The target is Cerebellin 10, from Percomorphaceae.

Target sequence: LLSSVSVKQVAFSASLLAAGSGTVGPFNTHTPLVFRRVVSNIGNAYNPHTGFFIAPVRGAYHFEFYIGAHGHGAHPTGAVLIKNGEHIFIAYEHQNSHFGSSANGATLLLEVGDVVFLRQWVNSRIFDNENHHSTFSGHLLFTM

Starting binder sequence: LTEEQNDALGERMLKRFARALREAGDNLDEILEFLADWREEAKGSPQFVALADQLTAHVRESMAQ

In silico complex, binder last:
């Protein structure tokens, strides 16, 4: 039985901008955030056109995300980890000047077809450049 | 729609979209076709029409690269 169980390999890391330097947002609604520069996408579970991670097998998965932005009095930086529409955790920071950053992560049990993505907080700004400050990553820990 | 009804619709639509993404892979035209169907089915919910439009814009940005 154990000899017939294959180890599924699922892991991705992506940074926010495909190229160059810039800021995403602000938007007047909470808005899906897509990370377009794919560093790795083993198992092809992350889609850089939609920003969605879709679990290919039932298991425990770990996700982490890092965001930053130049300070702005009217605009925080914020992103929420969403599972099938459910708010899991937020990374959020607001400063008037300098550069602020925030990060969070979660380990989640996912069923096949469960969707995980980042939703940009309303009215927030998220910065990136060729140093790749803002990132989204995840991987399968083990199948269940 | 009430907030609870919108949440339930959103979960169903996201799961259907996830299935479509797995079937379409990198075929961006197929993804756009599903998003157009999604948008039509989501009429009556401005929140999910907006979500469909946002995802459509993301996919079209990829096509322009």
């Amino acid at each position: 039985l154990l000899s017939s169980v294959s180890v599924k390999q699922v892991a991705f890391s992506a940074s926010l901008l495909a190229a160059g330097s810039g800021t995403v947002g602000p938007f007047n609604t909470h808005t899906p955030l897509v990370f377009r520069r794919v560093v790795s996408n083993i198992g092809n579970a992350y889609n850089p056109h939609t920003g969605f991670f879709i679990a290919p097998v039932r298991g425990a998965y770990h996700f982490e995300f890092y965001i930053g932005a130049h300070g702005h009095g009217a605009h925080p930086t914020g992103a929420v980890l969403i599972k099938n529409g459910e708010h899991i955790f937020i990374a959020y920071e607001h400063q008037n000047s300098h550069f602020g950053s925030s990060a969070n992560g979660a380990t989640l049990l996912l069923e096949v077809g469960d969707v995980v993505f980042l939703r940009q907080w309303v009215n927030s700004r998220i910065f990136d450049n060729e140093n790749h400050h803002s990132t989204f990553s995840g991987h399968l820990l083990f199948t269940m | 729609l009430t907030e609870e009804q919108n949440d339930a619709l959103g979960e169903r639509m996201l799961k259907r979209f996830a299935r479509a993404l797995r079937e379409a892979g990198d075929n961006l035209d197929e993804i756009l076709e599903f998003l157009a169907d999604w948008r039509e089915e989501a009429k009556g919910s401005p929140q999910f029409v907006a979500l469909a439009d946002q995802l459509t814009a993301h996919v079209r940005e990829s096509m322009a690269q």

All structures and effects described here come from computation, and none was measured in an experiment.

Is the interaction likely to be reinforced by F17->V, where the binder's first helix rests against target T50 and F52?

Prediction: No, likely left about as is. V17 has no lasting contact, while binder K15 now meets target D114. The ring seems dispensable, and the starting design remains the lead.

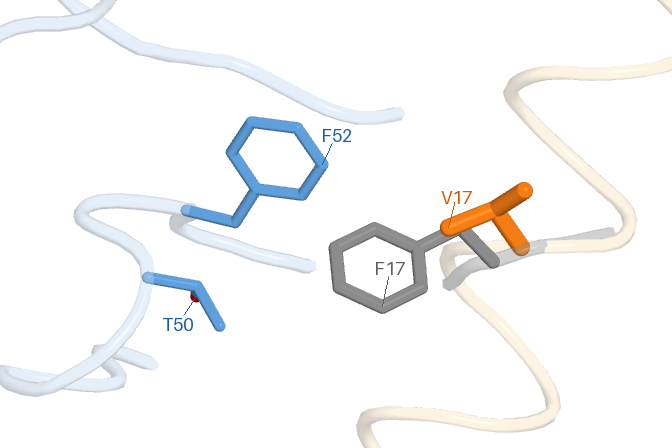
F17->V beside target T50 and F52, with the old side chain gray, the new one orange and target residues blue. In every panel, a dashed line is a polar contact in that particular model; the text goes by what most predictions agree on, which may be fewer bonds.

Is A18->M/L55->Y a neutral change for binding? A18, in helix 1, touches target I54, and L55, in helix 3, lies against target P32, T50 and F52.

Prediction: No, it's highly detrimental. The candidate finds no reliable binding position. Both side chains grow, so either may crowd the interface.

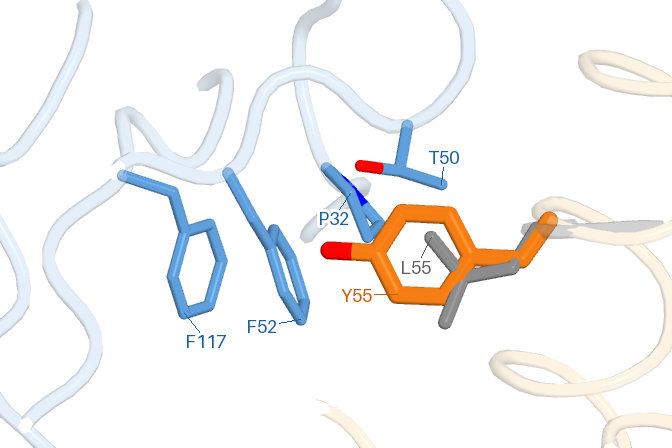
L55->Y laid onto the earlier design's pose, with target P32, T50, F52 and F117.

What does G25->S do to the interaction? This loop glycine only grazes target N47.

Prediction: It loosens the interaction, and the binder's placement becomes uncertain. Glycine allows backbone angles that serine disfavors, and the loop may need them.

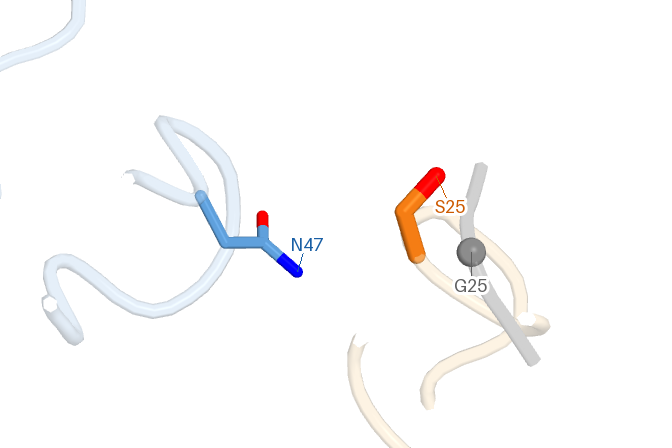
G25->S near target N47.

Is the A50->E candidate a stronger binder than the current lead? A50 sits in helix 3 without a regular partner on the target.

Prediction: Yes, stronger. E50 lies against target T29 and hydrogen bonds to it, probably because the longer, polar side chain reaches a loop that alanine cannot. This candidate becomes the lead.

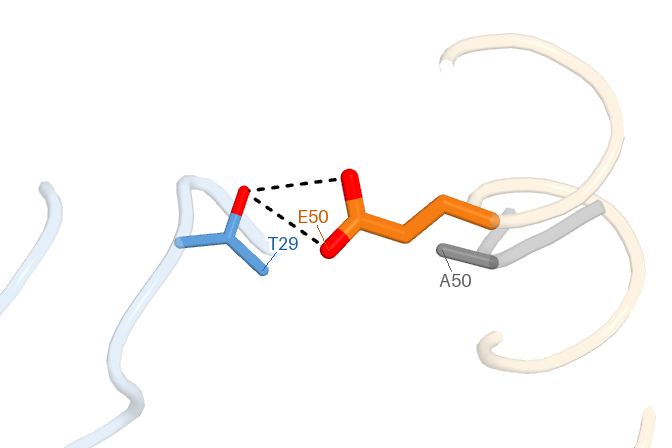
A50->E with target T29.

Is binding better after D26->S/Q54->Y, or not? Loop residue D26 brushes target H49. Q54, in helix 3, hydrogen bonds to the backbone of target H30 and touches T31 and P32.

Prediction: It's much worse, and no convincing complex forms. Tyrosine may be too bulky to replace glutamine against that target loop, though the loss of aspartate could also matter.

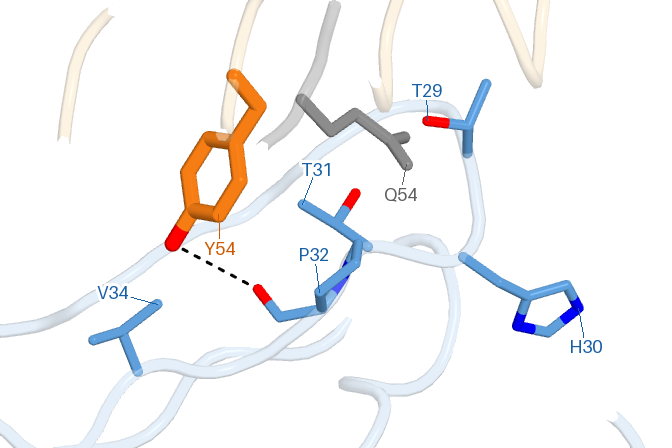
Q54->Y with target T29, H30, T31, P32 and V34.

Is the interaction likely to be reinforced by E61->K, at a helix 3 residue that forms a salt bridge with target R36?

Prediction: No, likely badly undermined. The binder has no dependable placement. Lysine faces arginine with a like charge, presumably turning attraction into repulsion.

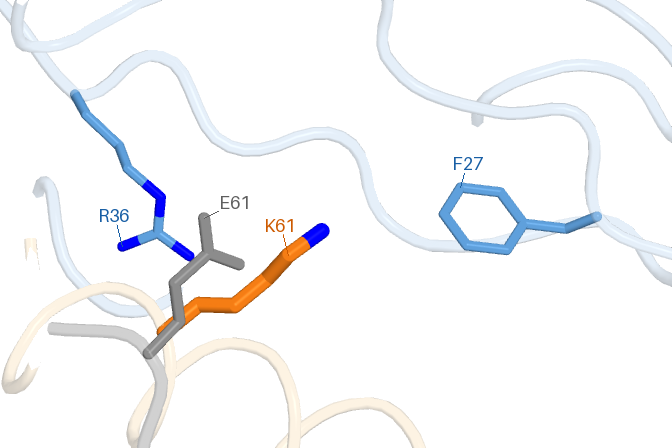
E61->K laid onto the earlier design's pose, with target F27 and R36.

Is S62->I neutral as far as binding goes? Near the end of helix 3, S62 hydrogen bonds to target R36 and H49 and nestles against the histidine.

Prediction: No, it's very detrimental, leaving no credible bound arrangement. Isoleucine lacks the hydroxyl, but its branched bulk in a small polar space may be the greater problem.

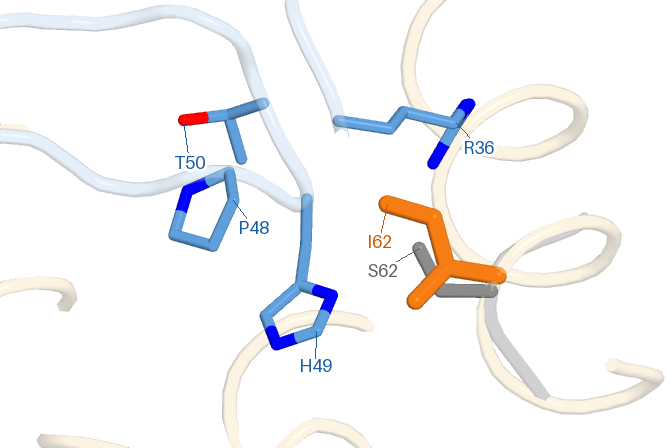
S62->I laid onto the earlier design's pose, with target R36, P48, H49 and T50.

What does H58->N do to the interaction? In helix 3, H58 hydrogen bonds to the backbone of target P32, touches V34, and bonds to R36 through its own backbone.

Prediction: It tightens the interaction, making this the new lead. N58 keeps the V34 and R36 contacts but lacks the P32 bond, while binder D26 gains a hydrogen bond to target H49. The smaller side chain may let the binder settle more comfortably.

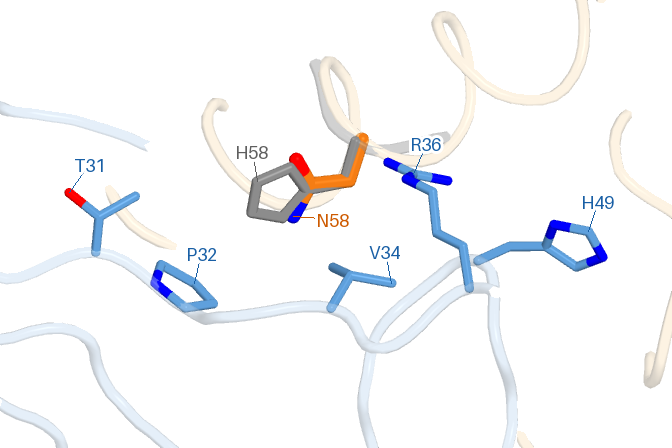
H58->N with target P32, V34 and R36.

Does Q47->K/L55->T make a stronger binder than the current lead? Both sit in helix 3, where Q47 has no stable target contact and L55 touches target P32, T50 and F52.

Prediction: Yes, stronger, and both edits are kept. K47 hydrogen bonds to the backbone of target G85, and T55 retains T50 and F52. Binder A18, R22 and I31 gain contacts, while L14 and L21 leave target F52. The new bond, the smaller residue at 55, or both could be responsible.

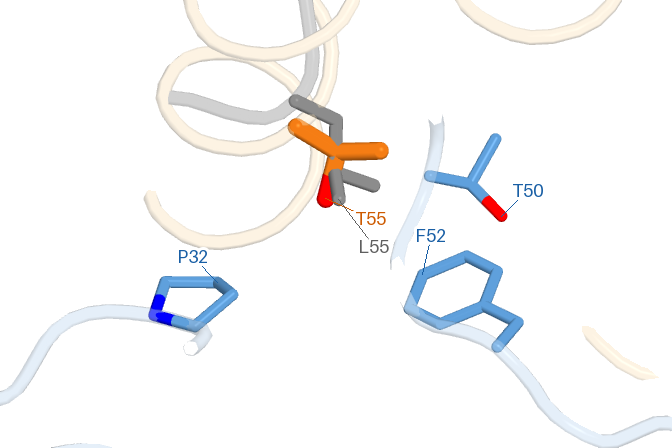
L55->T with target P32, T50 and F52.

Is binding better after T55->Y/V59->Q, or not? These helix 3 neighbors both touch target T50, with T55 also meeting F52 and V59 meeting H49.

Prediction: It's far worse, with no trustworthy placement on the target. Tyrosine at 55 has now appeared in two such candidates, which suggests limited room, although it was never the sole edit.

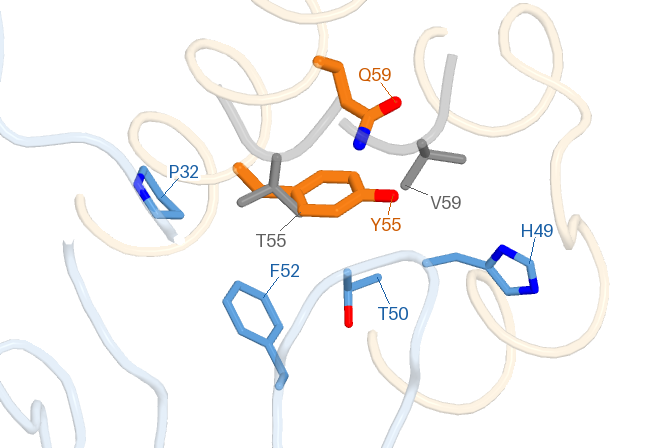
T55->Y/V59->Q with target P32, H49, T50 and F52.

Is the interaction likely to be reinforced by M13->A/W38->F? Neither M13, in helix 1, nor W38, in helix 2, keeps in contact with the target.

Prediction: Yes, likely reinforced, and the pair is carried forward. The new residues also stay off the target, yet binder L14 and F17 now reach target F52, and L21 reaches N47, while a few other contacts lapse. Smaller side chains may let the helices shift, though direct contacts don't explain the gain.

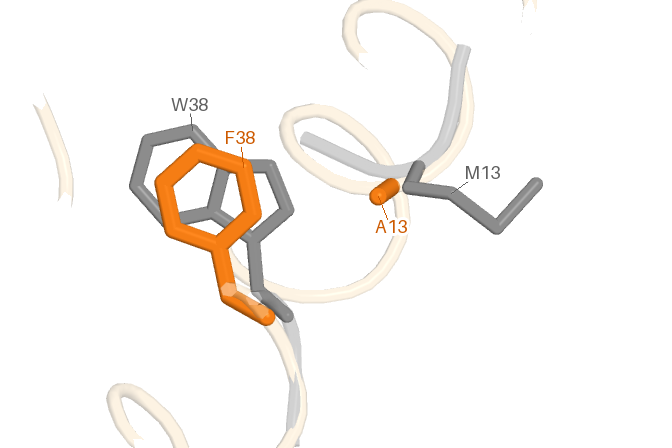
M13->A/W38->F, with no target residue close enough to be drawn.

Is L14->I/F48->E a neutral change? L14, in helix 1, lies against target F52, N84 and V115, and F48, in helix 3, covers target G85.

Prediction: No, it's strongly detrimental. I14 trades target F52 for F117, and E48 holds on to nothing on the target. Replacing an aromatic surface with a charge may be costly, but the altered fit at 14 could contribute too.

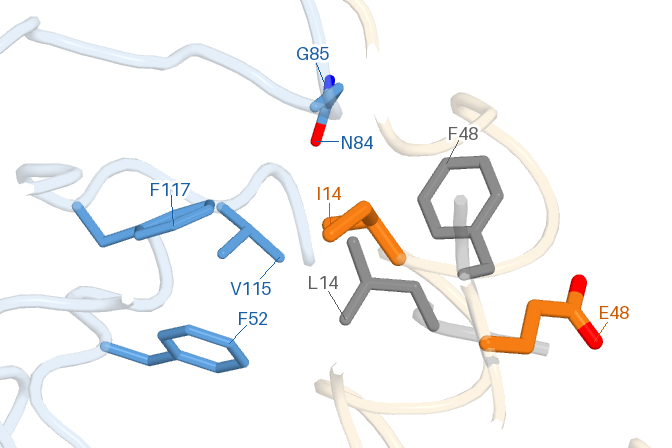
L14->I/F48->E with target F52, N84, G85, V115 and F117.

What does A18->P/E61->P do to the interaction? A18 touches target I54, and E61 pairs with the charge of target R36.

Prediction: It loosens the interaction greatly. P18 meets target G113 instead, the salt bridge disappears, and binder L14 and F17 lose target F52. Proline cannot donate a backbone hydrogen bond, so it may also distort both helices.

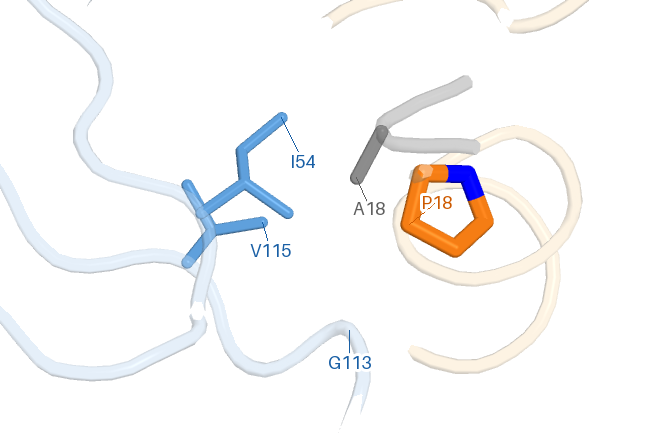
A18->P with target I54, G113 and V115.

Is the D26->L/I31->D candidate a stronger binder than the current lead? D26 hydrogen bonds to target H49, while I31, in helix 2, skims target N47 and T50.

Prediction: No, much weaker. L26 rests on target N47 and P48, and D31 hydrogen bonds to N47, but the H49 bond is gone and binder L21 loses target N47, T50 and F52. The new contacts apparently cannot make up for those displaced.

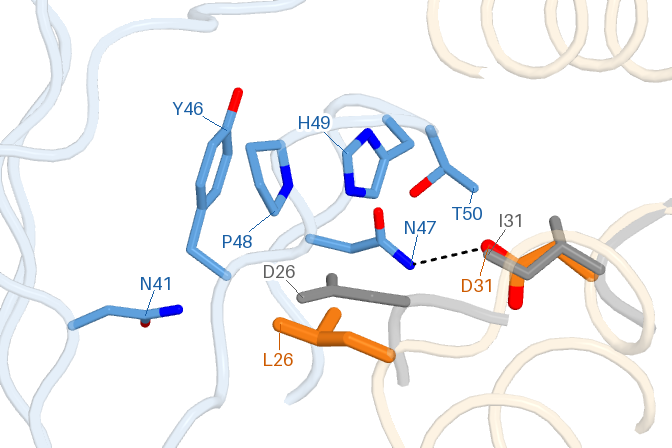
D26->L/I31->D with target N47, P48, H49 and T50.

Is binding better after F17->M/S62->G, or not? F17 leans on target F52, and S62 hydrogen bonds to target R36 and H49.

Prediction: Not better; essentially unchanged, so the lead stays. M17 only grazes target F52 and G62 only grazes R36, while nearby contacts rearrange. Since glycine is tolerated in this pair, isoleucine's trouble at 62 was probably its size.

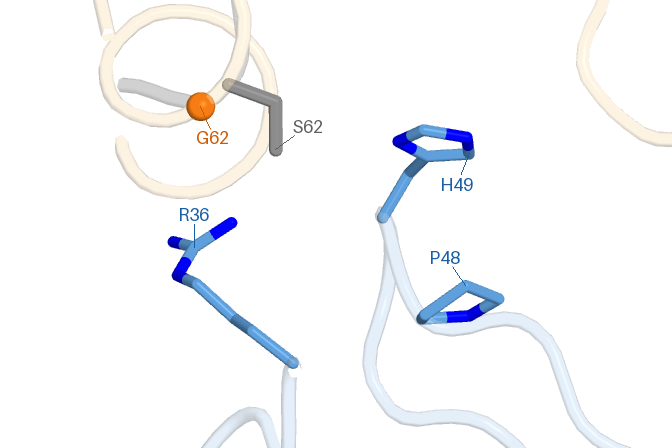
S62->G with target R36, P48 and H49.

Is the interaction likely to be reinforced by A18->Q, where the helix 1 alanine sits against target I54?

Prediction: No, likely severely undermined. Q18 hydrogen bonds to target N84 and the G113 backbone, and touches V115. However, binder E11 loses target N84, L14 loses F52, and K15 loses its salt bridge to D114. The longer side chain seems to push helix 1 out of place.

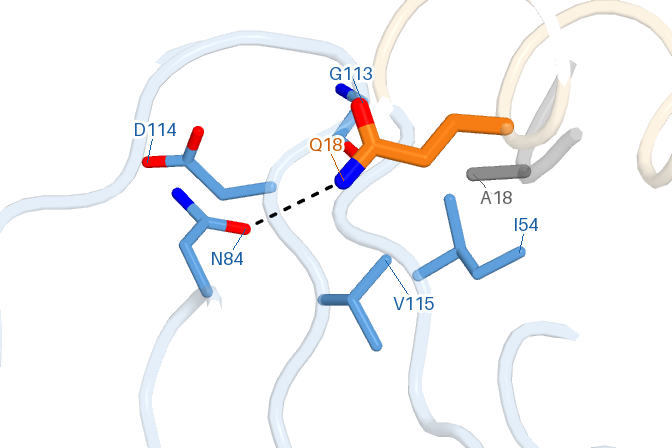
A18->Q with target I54, N84, G113, D114 and V115.

The best design overall carries M13->A/W38->F/Q47->K/A50->E/L55->T/H58->N. It is predicted to bind far better than the start, with a confidently modelled interface.

Final binder sequence: LTEEQNDALGERALKRFARALREAGDNLDEILEFLADFREEAKGSPKFVELADQTTANVRESMAQ

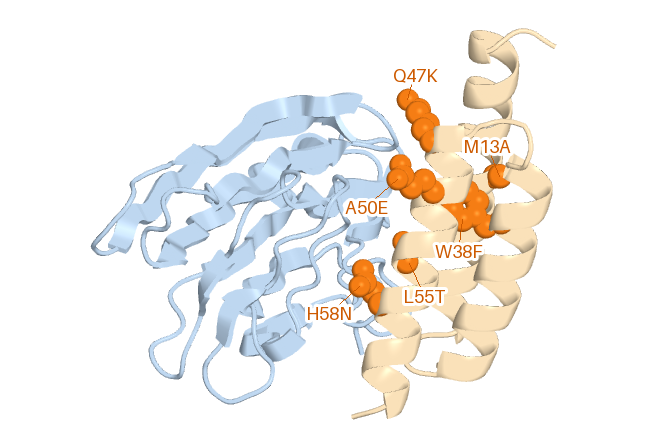
The final complex, with the target pale blue, the binder pale orange and side chains that differ from the start as orange spheres.

What, then, does this target want from a binder? The predictions favor nonpolar side chains over the target's T50, F52, I54, V115 and F117, supplied by binder L14, L21 and L51, with F48 against target G85. They favor compact residues where room seems scarce: alanine at binder position 18, glycine at 25, threonine at 55, asparagine at 58, and serine or glycine at 62. Position 17 is more forgiving.

Around that patch, they favor complementary polar partners: binder E61 for target R36, K15 for D114, D26 for H49, and Q54 for T29 and the H30 backbone. Binder E50 and K47 arrived with predicted gains, but their contacts do not persist in the final model, so their roles are less certain.

The predictions argue against bulk at binder positions 18 and 62, and against a positive charge facing target R36. On the evidence of paired edits only, they also disfavor tyrosine at binder 54 or 55, acidic residues at 31 or 48, and proline in the contacting helices.